The target is a transcriptional regulator from Bacillota.

Target sequence: MEALKERDALLNRLKRLEGQVRGLQSMVREDRYCIDILTQIAAIQAALKQVGFKITEKHISHCVSDAIQRNEGQESIEELMAVLKQFSK

Starting minibinder sequence: MSVEEKMEKIEKLLAAIRAWDEAFERGTSKNPFSTEEGAYAIARFGEEYQPPLIEAILETLEEIL

Predicted structure:
């Protein structure tokens, strides 16, 4: 399993999300019921957050483990935590 | 905390993230975005399960810091 395949999987998820945002444009254009539009937005948000969790998994797996073993990387861990705190809002 | 203990916590966290991602992907396969029911199900999954996952990630990172 190549790192290239993992990248392509993430890009495919993002491509699906791009299509879902285009679907949202159509809903707005058609003046669809506002609750349906808001539900679609919430679904898109959930899907995008899962992409974020996958990226976080790869970063932790790849970079944080090495930092722990070398007793290094406190700044890198703090940087990740700061981003994730914003991500959770 | 020892290096071994920190690595064990990281491995447990990574397994949890992967398990939740797999569950989400199964849910989106069964509940496509194009239907009202599917979008609602995806939104509810996110609301219920994603905040506890973020909290677990932050807690684990803080513990190993």

Every structure and outcome here comes from computational prediction, and none has been measured.

What happens if the binder takes I17Y and A43V together? Its I17 rests against the target's F53 and E57, and its A43 against the target's A42. The modelled interface deteriorates sharply, and no reliable bound arrangement emerges. Both swaps add bulk, so crowding is plausible, though either could be responsible. The starting design remains the current lead.

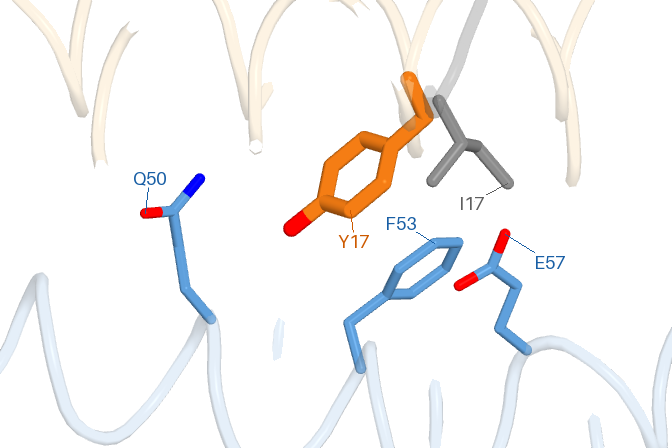
Binder swap I17Y beside target Q50, F53 and E57, with the old side chain gray, the new one orange and target residues blue. Only one of the repeated predictions is pictured each time, with dashes for its possible hydrogen bonds; only those that persist from model to model count as bonds in the text.

How about E36Y, L53F and L61Q? Binder E36 lies near the like-charged target D36, binder L53 touches target F53, and binder L61 nestles among target I77, L80 and M81. Again the modelled interface deteriorates badly, leaving no trustworthy pose. Putting polar glutamine into a hydrophobic patch may cost more than relieving the repulsion gains.

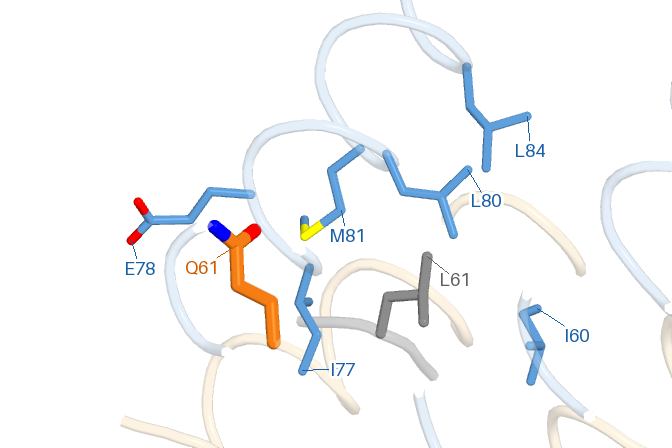
L61Q overlaid on the current lead's pose, near target I77, L80 and M81.

What do L14Q, I17L and A43S do? Binder L14 lies across target E57, I60 and S61, while I17 and A43 sit as before. The modelled interface deteriorates. Q14 keeps its neighbours and adds a hydrogen bond to target S61, and S43 still meets A42, but L17 loses target F53. The new bond probably cannot repay the reduced hydrophobic contact.

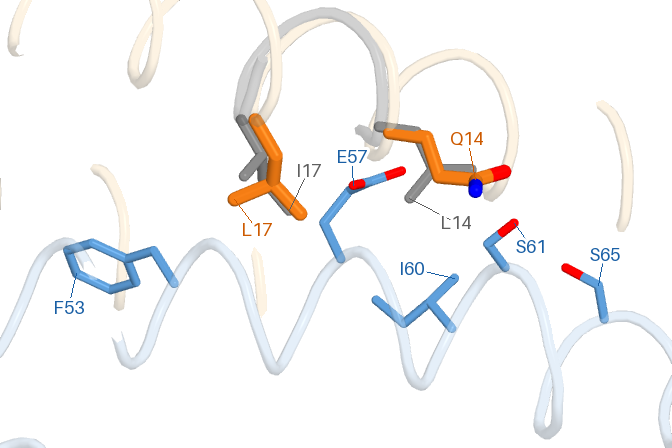
L14Q and I17L with target F53, E57, I60 and S61.

Where do M7L, D21L and L65R take us? Binder M7 touches target S65 and I68, D21 forms a salt bridge with target R13, and L65 leans on target Q74, I77 and E78. The result is a severe deterioration of the modelled interface, with no dependable pose. Leucine cannot pair with R13, which offers one possible explanation.

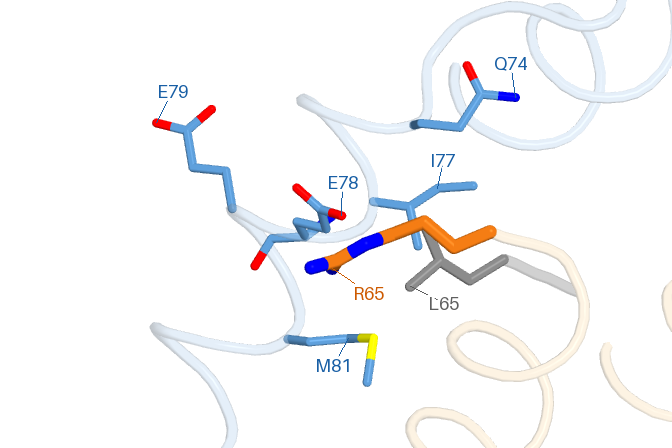
L65R overlaid on the current lead's pose, near target Q74, I77 and E78.

What follows from I42F, L53E and I64L? These binder residues contact target A43, F53 and I68, respectively. The modelled interface deteriorates greatly. F42 additionally reaches target A46 and L64 shifts to I77, while E53 has no lasting contact and other packing rearranges. A carboxylate is a poor partner for the target's F53 ring, making L53E a reasonable suspect.

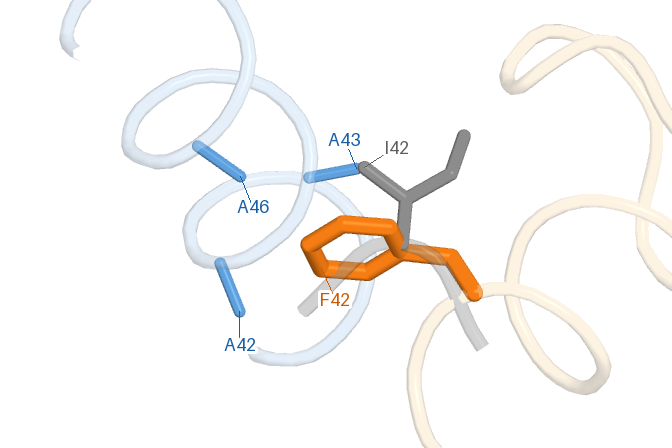
I42F beside target A42, A43 and A46.

What does F33L do alone? This binder loop residue touches target Q20, A43, I44 and A47. The modelled interface is essentially unchanged, and the swap is not kept. Leucine holds Q20 and A43, gives up the others, and hydrogen-bonds through its backbone to target Q40. The gain and losses may balance.

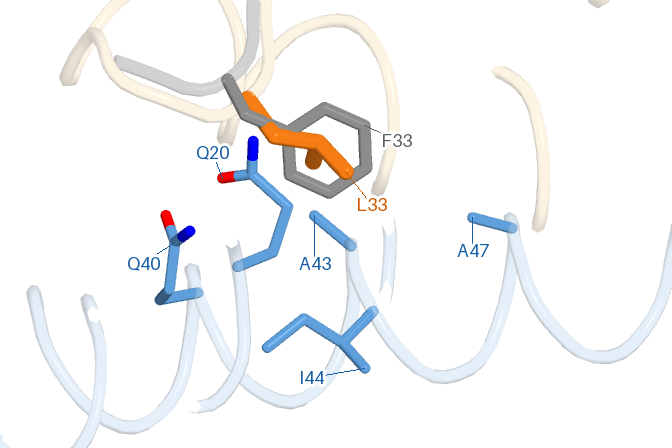
F33L among target Q20, Q40, A43, I44 and A47.

And L65K, at the binder's tip, where leucine meets target Q74, I77 and E78? The modelled interface holds about level, so the current lead stays. Lysine retains I77 and makes a salt bridge with E78. Such a pairing, probably exposed to water, may only offset the lost packing.

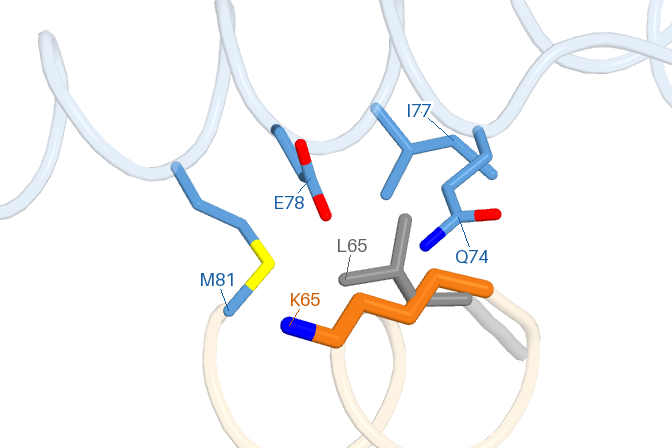
L65K near target Q74, I77 and E78.

How do L14M, E25D and I57W fare? Binder L14 covers target E57, I60 and S61, E25 forms salt bridges with target R13 and R16, and I57 contacts target F53, T56 and L84. Here the modelled interface deteriorates steeply. M14 keeps the same partners, the shorter D25 only grazes R13, and W57 trades T56 for I60. Tryptophan may be too large here, although the lost bridges cloud that reading.

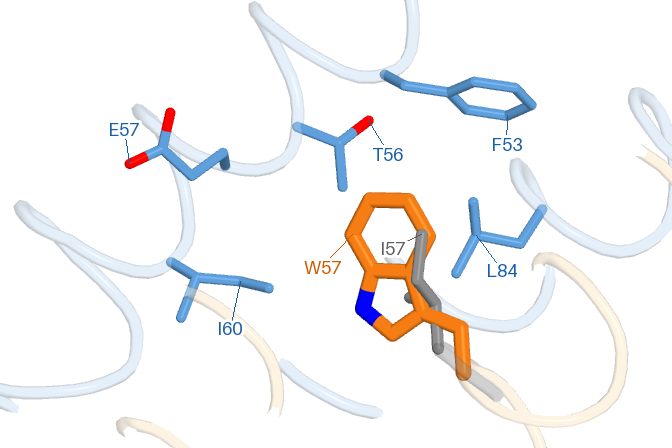
I57W among target F53, T56, I60 and L84.

What comes of I17A, F33D and Q50F? Binder I17 touches target F53 and E57, and F33 covers the patch around target A43. Binder Q50 lies against target A46, K49 and F53, hydrogen-bonding to the A46 backbone and to the target's own Q50. The modelled interface deteriorates drastically, and no credible pose is found. Each swap could hurt: alanine covers less, aspartate puts charge on a hydrophobic patch, and phenylalanine cannot make glutamine's bonds.

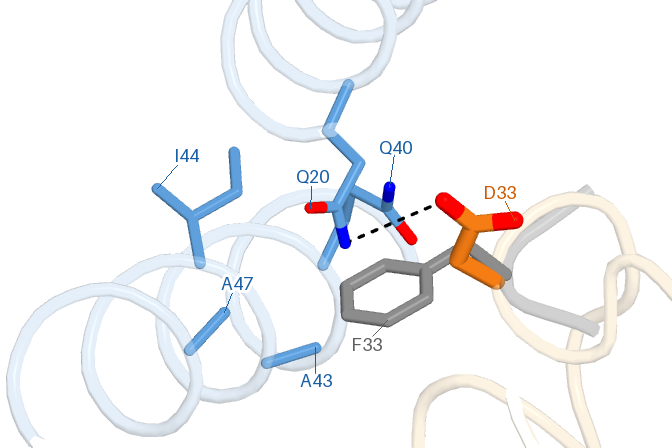
F33D near target Q20, A43, I44 and A47.

What if E25L accompanies F33L? Binder E25 pairs with target R13 and R16, and F33 touches target Q20, A43, I44 and A47. The modelled interface improves, and this becomes the current lead. L25 rests on R13 without either bridge, while L33 behaves as it did alone. Since F33L was neutral by itself, E25L or the combination probably matters. Leucine may suit arginine's hydrocarbon stem and favor the binder's helix; the bridges appear dispensable.

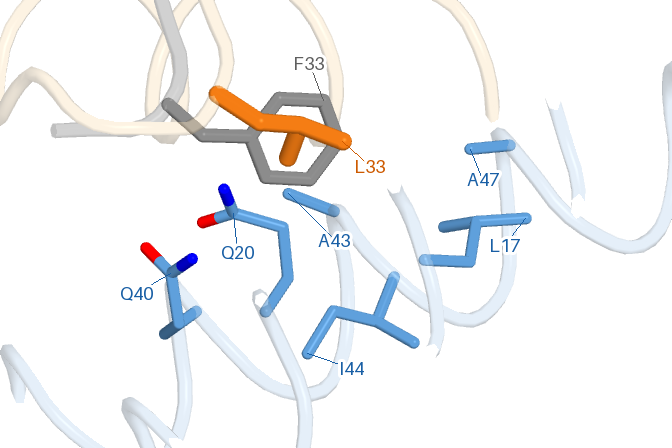
F33L with target L17, Q20, Q40, A43 and A47.

What about adding G27L, I54M and L65K? Binder G27 has no regular target partner, I54 now touches target F53 and S88, and L65 meets Q74, I77 and E78. An improvement in the modelled interface follows, and all three swaps carry forward. M54 also reaches target L84 and F87, K65 touches only I77, and L27 stays clear of the target. Methionine may fill its site better, or leucine may steady the helix more than glycine, but this round cannot separate them.

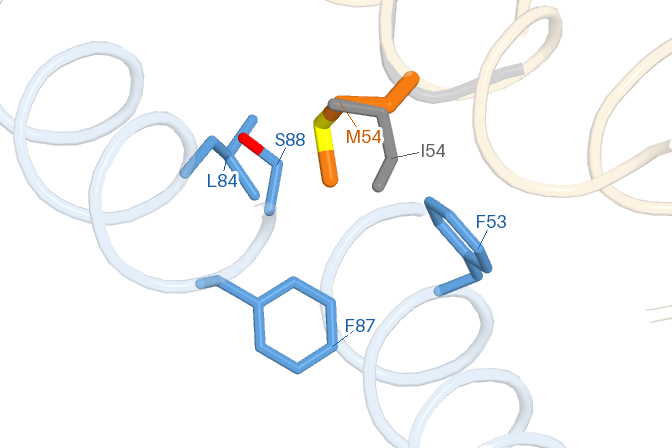
I54M among target F53, L84, F87 and S88.

What does W20N change, given that the binder's tryptophan only brushes target Q50? The modelled interface improves, giving a new current lead. Asparagine hydrogen-bonds to that glutamine. With just one swap the credit is clear, and the likely reason is that a small amide suits this polar partner better than an underused ring.

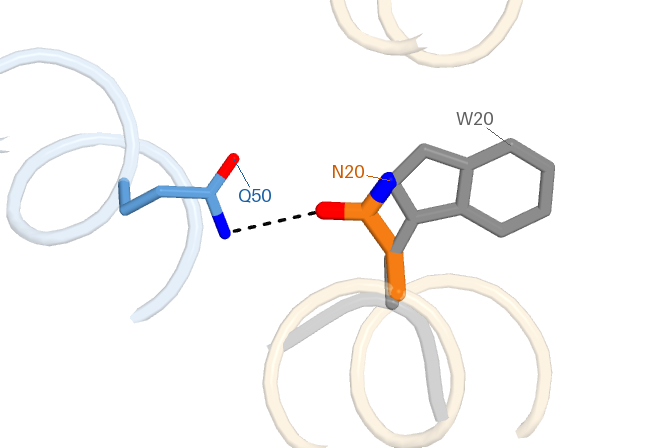
W20N beside target Q50.

How does that design respond to M7I, A39M and L61R? Binder M7 touches target S65, I68 and Q69, A39 meets target Q40, and L61 sits among I77, L80 and M81. The modelled interface deteriorates heavily. M39 adds target T39, but I7 makes only glancing contacts, and R61 moves toward L84 and K85, hydrogen-bonding to S88. The binder's N-terminal end also leaves I68. Arginine's charge may be incompatible with the hydrophobic site, forcing a shift.

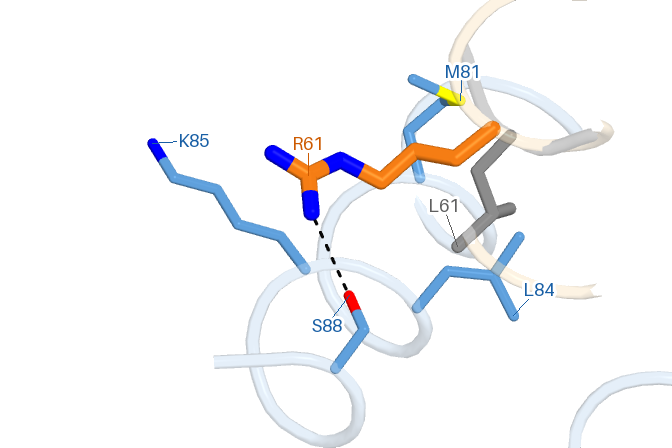
L61R near target M81, L84, K85 and S88, with the earlier binder overlaid on the new pose.

And R18N, F24L and L61W? Binder R18 makes a salt bridge with target E57, F24 lies on target A47 and Q50, and L61 occupies the same hydrophobic site. A large deterioration of the modelled interface results. N18 substitutes hydrogen bonds to target K54 and E57, L24 loses A47, and W61 exchanges L80 for Q74 and E78. Position 61 may need leucine's shape as well as its oiliness, though the other swaps could contribute.

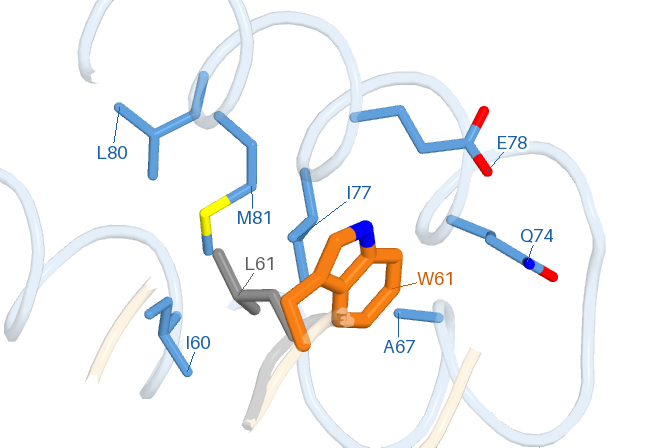
L61W among target Q74, I77, E78, L80 and M81.

What does M54L do, where the binder's methionine touches target F53, L84, F87 and S88? The modelled interface barely changes, and methionine stays. Leucine keeps every partner except F87, suggesting that this contact is not essential.

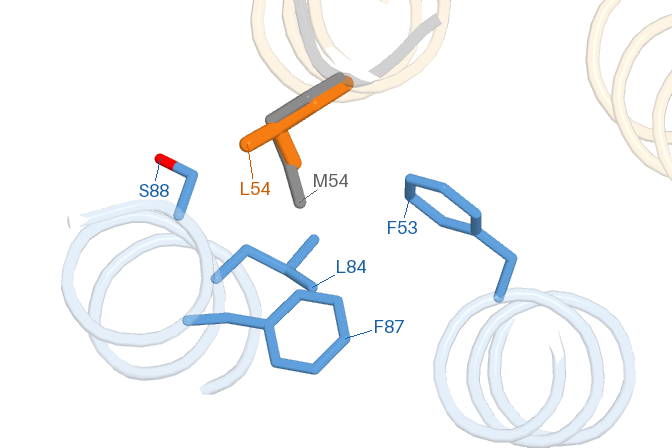
M54L among target F53, L84, F87 and S88.

What happens with D21P, A39V and A43K? Binder D21 pairs with target R13 and hydrogen-bonds to target Q50, A39 touches target Q40, and A43 meets target A42 and A43. The modelled interface deteriorates profoundly, with no convincing pose. Proline removes the charge and may disrupt the helix, while valine and lysine could crowd closely packed surfaces.

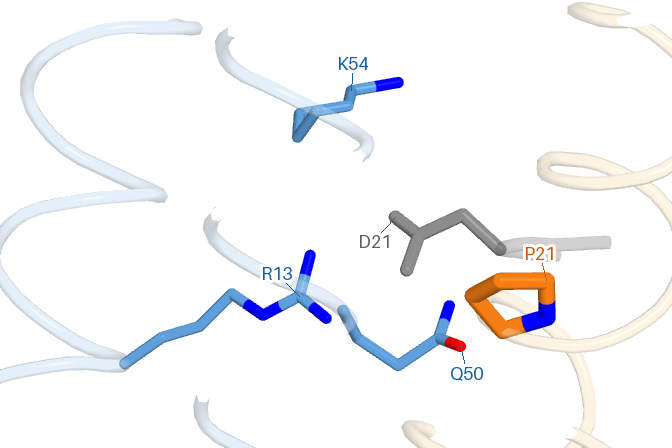
D21P overlaid on the current lead's pose, near target R13, Q50 and K54.

The best design is therefore the one from the W20N round, also carrying E25L, G27L, F33L, I54M and L65K. Its modelled interface is confidently predicted and greatly improved over the start.

Final sequence: MSVEEKMEKIEKLLAAIRANDEAFLRLTSKNPLSTEEGAYAIARFGEEYQPPLMEAILETLEEIK

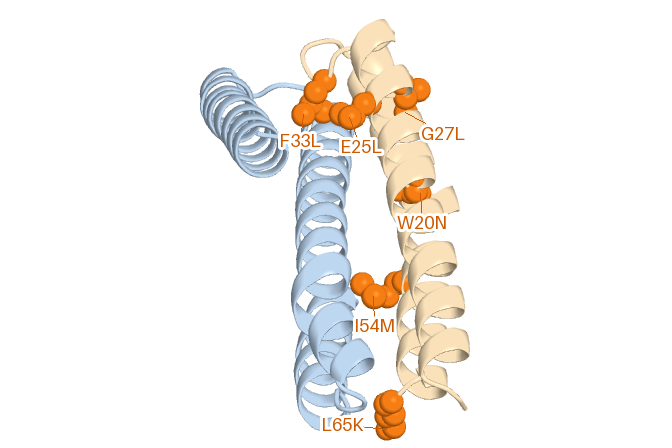
The whole final complex, with the target pale blue, the binder pale orange and side chains that differ from the start as orange spheres.

So what does this target want? The predictions favor hydrophobic coverage along both binder helices: I17, L53 and I57 around target F53, methionine or leucine at 54 by target L84, L61 against I77, L80 and M81, and M7 and L14 near I68 and I60. In the loop, position 33 accepts leucine or phenylalanine. Polar support comes from binder N20, D21 and Q50 around target Q50, with D21 also pairing with R13 and R18 with E57. Salt bridges from positions 25 and 65 look optional.

The predictions also favor keeping alanine at binder positions 39 and 43, and avoiding charge at 33, 53 and 61, tryptophan at 57 or 61, and proline within a helix. Those cautions come from rounds with several swaps, so they are less certain than the single-swap case for asparagine at 20.